# Reshaping a minibinder against an NYN domain

The starting design is a 72-residue minibinder that lays its second and third helices against an NYN domain-containing protein from Actinomycetota. Every structure and binding effect here is inferred by computation, not observed.

Target: MVADSPEALAAVLRSTRVVLVVDGYNVSMMGWSDADLAGQRDALGAALERLHTRTRCDVTLVFDGAGIEGVRQPRRPGVRVVFSAEGEEADRVVVREVGTLSKKVPVVVASSDAEVRADAEREGALVVSSATLLSVLRS

Starting design: SKAEDLFEEINKVIKKNKDKDEAKKGKRMAEGLRILYNYIQKSGYSKEIREEEEEELEEELERLLERLKRSQ

In silico complex, binder last:
């Protein structure tokens, strides 16, 4: 686990070849609680794009796919958006992404959901809280 | 190792740094990079991948050291 400090996380993300995997709604509901889900996706995606520009870290942003059929998603350099399939929770997608990525590069998962964090660590990721990621995004 | 030498030098500069805010930020950054370093050492990566990741980490440690020296 990264020490849950914005400075520590930022330094880690600047260490190229690290990939950040984001538990999408877990983070966006904390950071943009007044917005609807589409607004949350837009706001978090834009903030992560700015993070990519600043740190050059690649980002995998995971959302639950329920209710987004036919909705166009903006393209964001450095941010790969993944939606869970019908019948699959975003939690499983996060863990599967960690399993694939951690074979090749260090992976950091951002979430405050205890089960997601435990599963991600077991799969080989470092973990940080949603609050810590939001602090880095706002700095 | 080069990384361990850099961590040691960073600690020395932090202790001597009169700018307490900068020293505190530097300590937090170094703690994060130590966690990443330990993660890399314990990973199942090939030797080539581990060496590449260590090299990138060493570059970030060098940038941190330079930042701290400038703030003295």

In helix 2, the binder's Leu33, Ile35, Leu36 and Tyr39 cover a largely nonpolar target surface that includes Ala11, Val12, Val18, Pro106 and Leu126. Glutamates on helix 3 pair with the target's Arg14 and Arg17. Each step swaps binder residues in the parent, the best design so far.

## Step 1: I35A and Y45F

Ile35 rests on the target's Met1, Val2, Ala3 and Leu126. Tyr45, in a loop, lies against target Lys103, Val105 and Pro106 and hydrogen-bonds to the Val105 backbone. Which way does affinity move with I35A and Y45F?

Prediction: Upward, and this becomes the parent.

Ala35 only grazes the target. Phe45 loses the hydrogen bond but adds target Lys104 to its packing, while binder Tyr39 gains a bond to the target's Val107 backbone. The hydroxyl at 45 seems dispensable, though either swap could explain the gain.

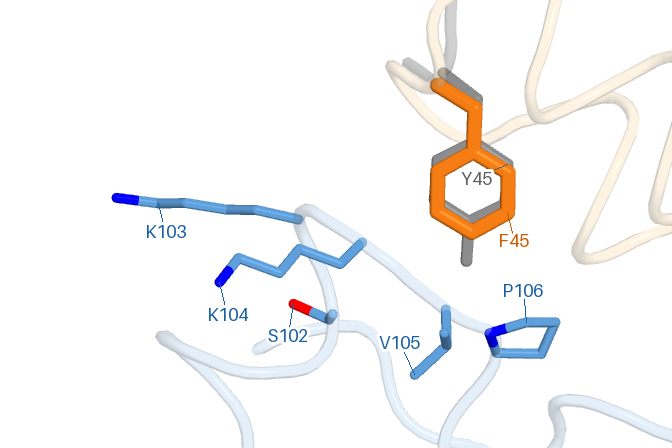
Y45F beside target Lys103 to Pro106, with the old side chain gray, the new one orange and target residues blue. The close-ups each come from a single predicted structure, whose polar contacts are dashed; some don't hold up in repeat predictions, and the text doesn't count them.

## Step 2: M29E, Y39Q and F45L

Met29 touches target Glu7 and Ala11, and Phe45 lines target Lys103 to Pro106. Tyr39 lies over target Pro106 and Leu126, bonding to the backbone of Val107 and Gly124. Do M29E, Y39Q and F45L tend to improve binding or spoil it?

Prediction: They tend to improve it, and all three are carried forward.

Glu29 keeps its neighbors and adds a salt bridge to target Arg14, a plausible source of the gain. Gln39 makes the same backbone bonds without a ring, and Leu45 still covers target Lys104 to Pro106.

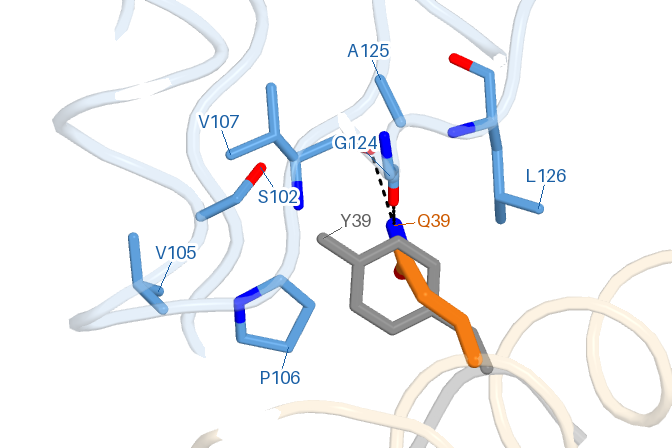
Y39Q with target Pro106, Val107, Gly124 and Leu126.

## Step 3: R28N and E60D

Arg28 leans on target Glu7, while Glu60 pairs with target Arg14 and touches Ser15. How does a binder with R28N and E60D compare with the parent?

Prediction: It probably underperforms by a wide margin.

Asn28 hydrogen-bonds to target Glu7 and Asp60 to target Ser15, but position 60 loses its bridge to Arg14. Binder Glu56 also loses one to target Arg56. Aspartate may be too short to do the glutamate's job.

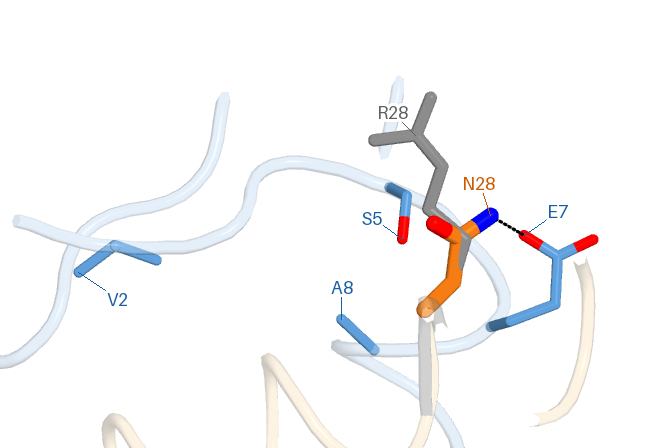
R28N near target Ser5 and Glu7.

## Step 4: E29A and G32Q

Glu29 bridges to target Arg14, and Gly32 just brushes target Ala8 and Val12. Are E29A and G32Q worth making?

Prediction: Probably not; binding is expected to fall sharply.

No reliable placement on the target emerges. Alanine cannot form the bridge, and glutamine may crowd a spot where glycine lets the helix sit close.

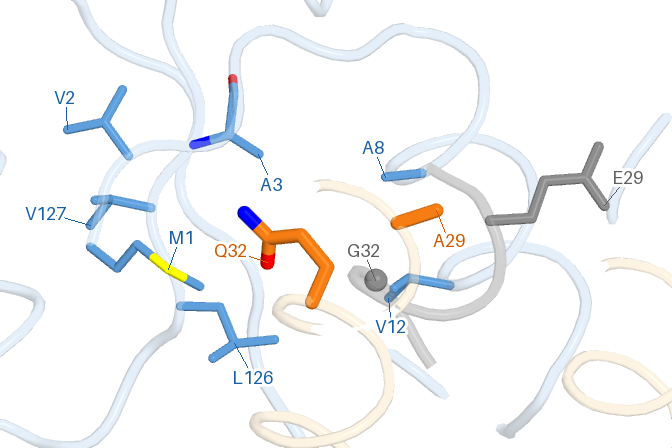
G32Q and E29A with target Ala3, Ala8, Val12 and Leu126.

## Step 5: K25P, R34A and E56S

Lys25 grazes target Glu7, and Arg34 has no lasting contact. Glu56 touches target Thr16, bonds to the Arg17 backbone and pairs with Arg17 and Arg56. With K25P, R34A and E56S, is the target bound more or less avidly?

Prediction: Far less avidly.

The binder finds no convincing pose. Serine gives up the charge that suited those arginines, and proline may disturb helix 2.

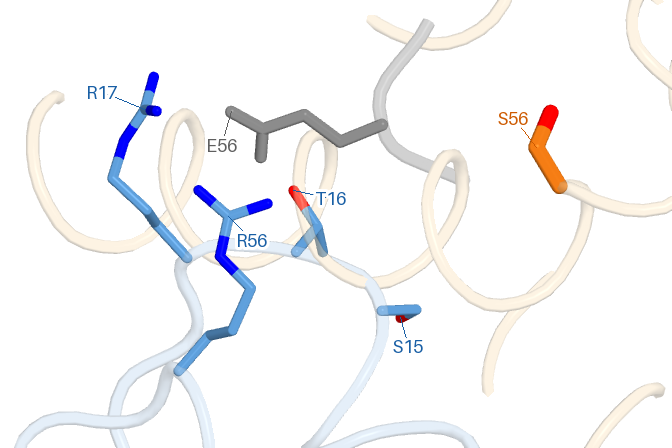
E56S, laid onto the parent's pose, with target Thr16, Arg17 and Arg56.

## Step 6: Q39Y, I49E and R63K

Gln39 bonds to the target backbone at Val107 and Gly124. Ile49 lightly touches target Lys104, as Arg63 does target Arg14. Are Q39Y, I49E and R63K a good idea or a bad one for binding?

Prediction: A bad one; computed affinity drops steeply.

Tyr39 keeps both bonds, Glu49 settles against target Lys104, and Lys63 makes no steady contact. Elsewhere, binder Glu52 and Glu56 both lose their bridges to target Arg17, which may matter more than the local changes.

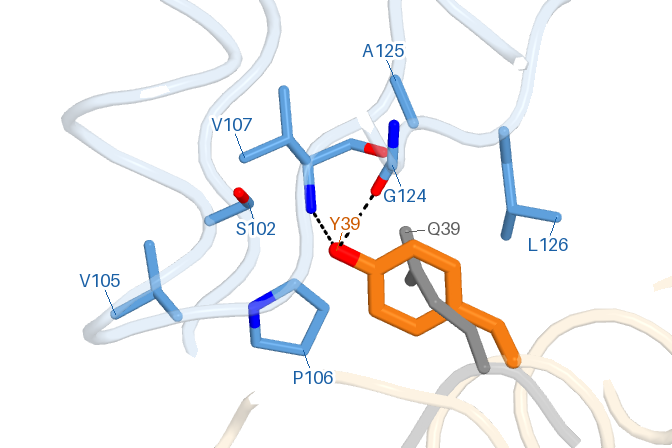
Q39Y among target Pro106, Val107 and Gly124 to Leu126.

## Step 7: R28K and E53L

Arg28 rests on target Glu7. Glu53 hydrogen-bonds to target Thr16 and lies against Pro106. Where does affinity go with R28K and E53L?

Prediction: Downward, by a lot.

The binder shifts. Lys28 leaves the target, Leu53 only skims the nonpolar surface, and binder Glu29 trades its bridge to target Arg14 for an unfavorable approach to Glu7. Leucine perhaps gives up the hydrogen bond without packing well enough to compensate.

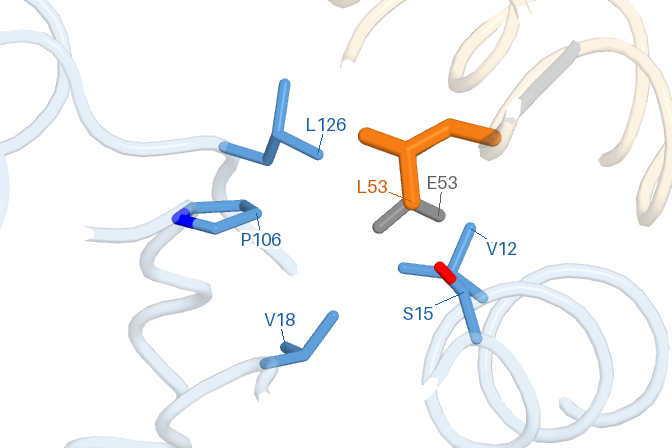
E53L with target Val12, Val18 and Pro106, the old binder laid onto the new pose.

## Step 8: R34V, L36W and Q39Y

Arg34 has no regular partner, Leu36 sits on target Val12, Thr16 and Pro106, and Gln39 bonds to the target backbone. Would R34V, L36W and Q39Y improve binding or spoil it?

Prediction: They tend to spoil it badly.

Val34 stays off the target, Tyr39 keeps the backbone bonds, and Trp36 reaches target Val18, Val108 and Leu126. However, binder Arg28 leaves target Glu7, and Glu29 loses target Ala11 and Arg14. The bulky indole may prop that end of the helix away.

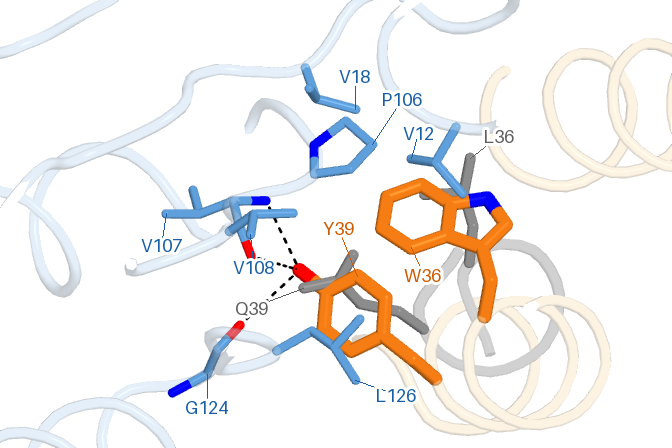
L36W and Q39Y with target Val12, Val18, Pro106 and Leu126.

## Step 9: L36Y and E52L

Leu36 nestles against target Val12, Thr16 and Pro106, and Glu52 pairs with target Arg17. How do L36Y and E52L measure up against the parent?

Prediction: They probably fall far short.

No dependable pose is found. Tyrosine brings bulk and a hydroxyl to a mostly nonpolar site, while leucine at 52 cannot form a salt bridge. Either could be responsible.

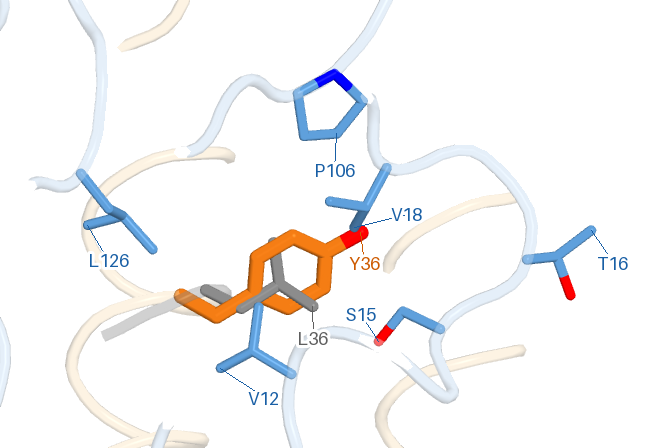
L36Y with target Val12, Thr16, Val18 and Pro106.

## Step 10: K25I and E53F

Lys25 is in slight contact with target Glu7. Glu53 bonds to target Thr16 and touches Pro106. Are K25I and E53F worth it?

Prediction: Probably, yes. A gain in binding is expected, and this is the new parent.

Ile25 still only grazes the target, but Phe53 spreads across target Thr16, Arg17, Val105 and Pro106. Binder Ile40 now meets Pro106, while Leu45 withdraws from it and Val105. The broad ring likely fills this spot better than leucine does, although it is not tested alone.

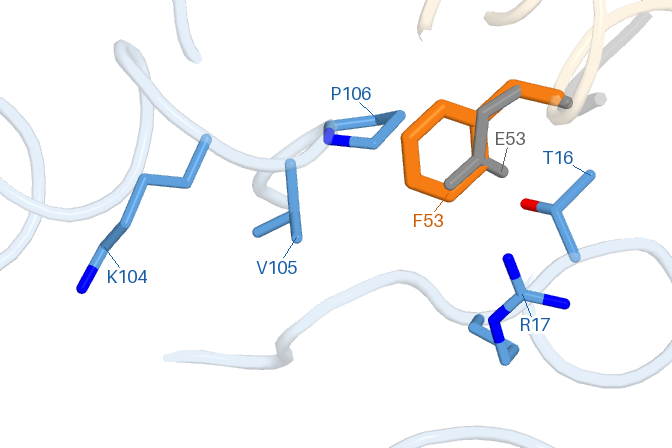
E53F against target Thr16, Arg17, Val105 and Pro106.

## Step 11: L33I and L36F

Leu33 covers target Ala11, and Leu36 now sits among target Val12, Val18, Pro106 and Leu126. Does the variant with L33I and L36F bind more or less avidly?

Prediction: Much less avidly.

The pose slides. Ile33 skims target Ser5 and Ala8, Phe36 moves to target Ala8, Leu9, Val12 and Val128, and binder Glu29 loses target Arg14. The ring may not fit where leucine does.

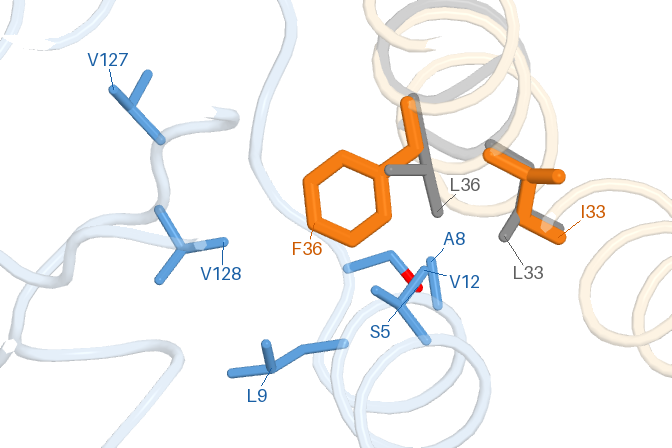
L36F and L33I with target Ala8, Leu9, Val12 and Val128, the old binder laid onto the new pose.

## Step 12: L36E, E52D and L57I

Leu36 occupies its nonpolar site, Glu52 bridges to target Arg17, and Leu57 brushes target Ser15. L36E, E52D and L57I: good idea or bad?

Prediction: Bad; modelled binding falls a long way.

The complex has no trustworthy arrangement. Burying a carboxylate among nonpolar side chains is the likeliest cost, and the shorter Asp52 may add to it.

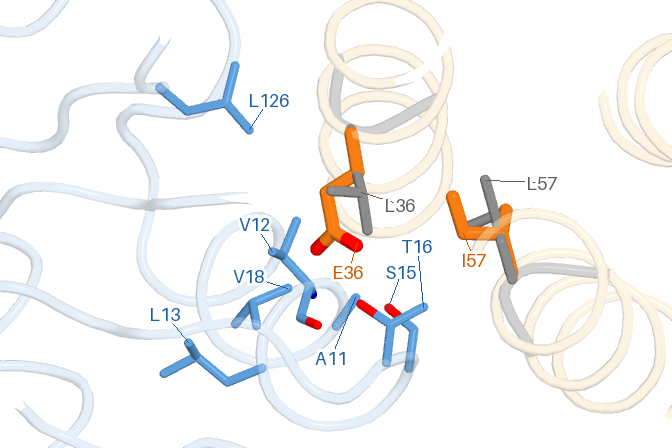
L36E and L57I, laid onto the parent's pose, with target Val12, Ser15, Val18 and Leu126.

## Step 13: L33Q, L36S and F53A

Leu33 lies on target Ala11, Leu36 between target Val12 and Pro106, and Phe53 across target Thr16, Arg17, Val105 and Pro106. In which direction do L33Q, L36S and F53A move affinity?

Prediction: Steeply downward.

No clear binding mode remains. All three swaps remove nonpolar surface, probably leaving too little to hold the helices in place.

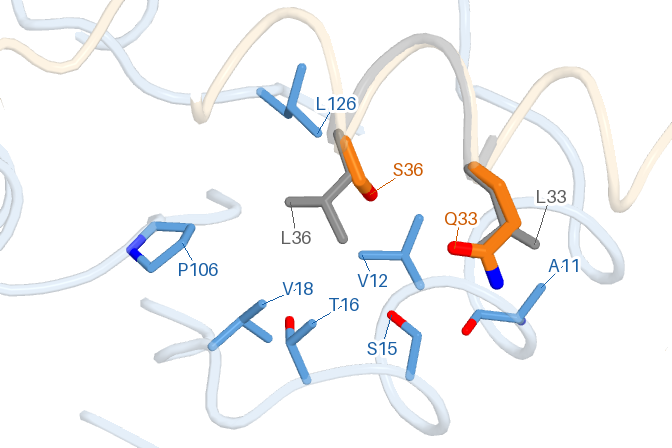
L36S and L33Q, laid onto the parent's pose, with target Ala11, Val12, Val18 and Pro106.

## Step 14: L36F and L45Q

Leu36 contacts target Val12, Val18, Pro106 and Leu126, and Leu45 rests on target Lys104. Do L36F and L45Q tend to help binding or harm it?

Prediction: They tend to harm it greatly.

The binder adopts a different pose, with Phe36 again by target Ala8, Leu9 and Val128, and Gln45 bonded to the target's Gly124 backbone. Phe36 is the swap shared with step 11, which makes it the likelier cause of the displacement.

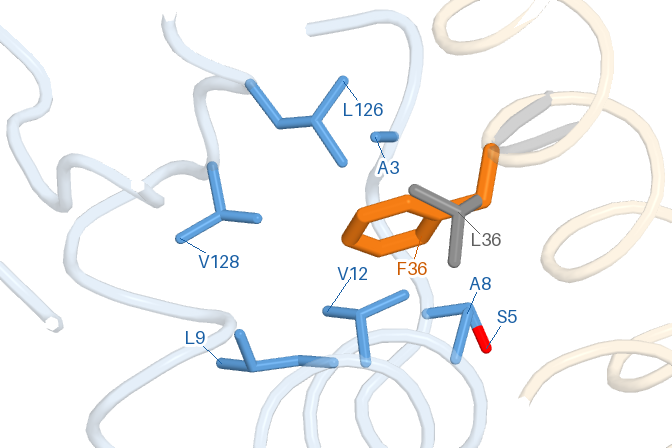
L36F with target Ala8, Leu9, Val12 and Val128, the old binder laid onto the new pose.

## Step 15: R28K, L45F and K69R

Arg28 now forms a salt bridge with target Glu7, Leu45 touches target Lys104, and Lys69 has no steady partner. How does the design with R28K, L45F and K69R rate beside the parent?

Prediction: It probably matches the parent, which stays in place.

Lys28 touches target Glu7 without the bridge, Phe45 covers target Lys103 to Pro106, and Arg69 stays clear. These swaps are either mild or offsetting. Since lysine at 28 is tolerated here, suspicion in step 7 leans toward E53L.

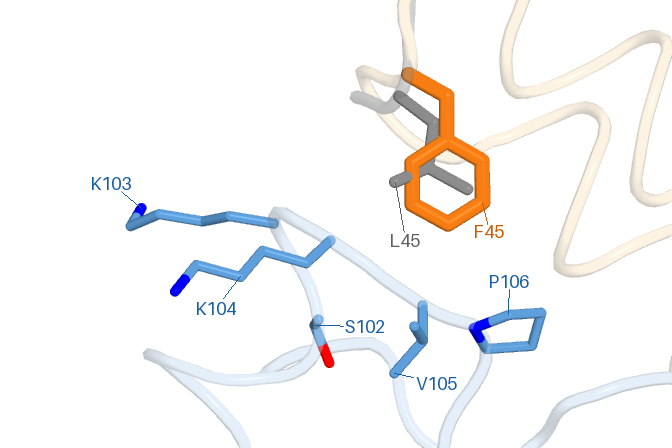
L45F alongside target Lys103 to Pro106.

## Step 16: G32F and Q39V

Gly32 lies in light contact with target Ala3, Ala8 and Val12, and Gln39 rests on target Leu126. Is there anything to gain from G32F and Q39V?

Prediction: Probably not; a large fall in binding is expected.

Val39 keeps target Leu126, and Phe32 presses widely on the target, including Ala8, Leu9 and Val128. But binder Arg28 loses target Glu7, and Glu29 comes close to that like charge. As with glutamine, bulk at 32 may keep the helix from seating.

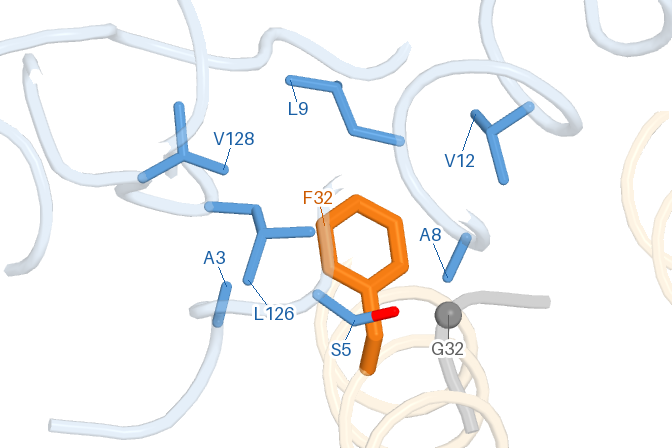
G32F with target Ala3, Ala8, Leu9, Val12 and Val128.

## The resulting design

The best design comes from step 10. It carries K25I, M29E, I35A, Y39Q, Y45L and E53F, and is predicted to bind far better than the start, with a confidently modelled interface.

Final sequence: SKAEDLFEEINKVIKKNKDKDEAKIGKREAEGLRALYNQIQKSGLSKEIREEFEEELEEELERLLERLKRSQ

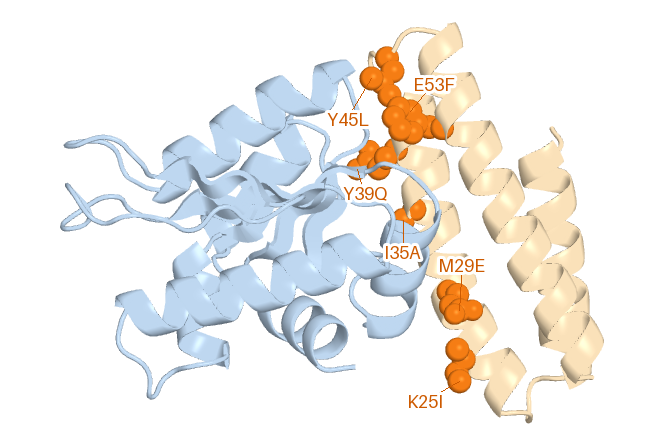
The whole final complex, with the target pale blue, the binder pale orange and side chains that differ from the start as orange spheres.

## What this target wants

The swaps all come in groups, so single preferences are inferences. The predictions favor a nonpolar center: binder Leu36 among target Val12, Val18, Pro106 and Leu126, Leu33 on target Ala11, and Phe53 over target Thr16, Arg17, Val105 and Pro106. Binder Ala35 and Gln39 suffice beside target Leu126, and position 45 accepts leucine or phenylalanine.

Around that center, they favor complementary charge: binder Glu29 and Glu60 for target Arg14, Glu52 and Glu56 for target Arg17, and arginine or perhaps lysine at 28 for target Glu7.

They argue against aromatic, charged or small polar residues at 36, bulk in place of Gly32, and shortening or neutralizing those glutamates. Extra contact at one position is not expected to pay when it unseats the rest of the helix.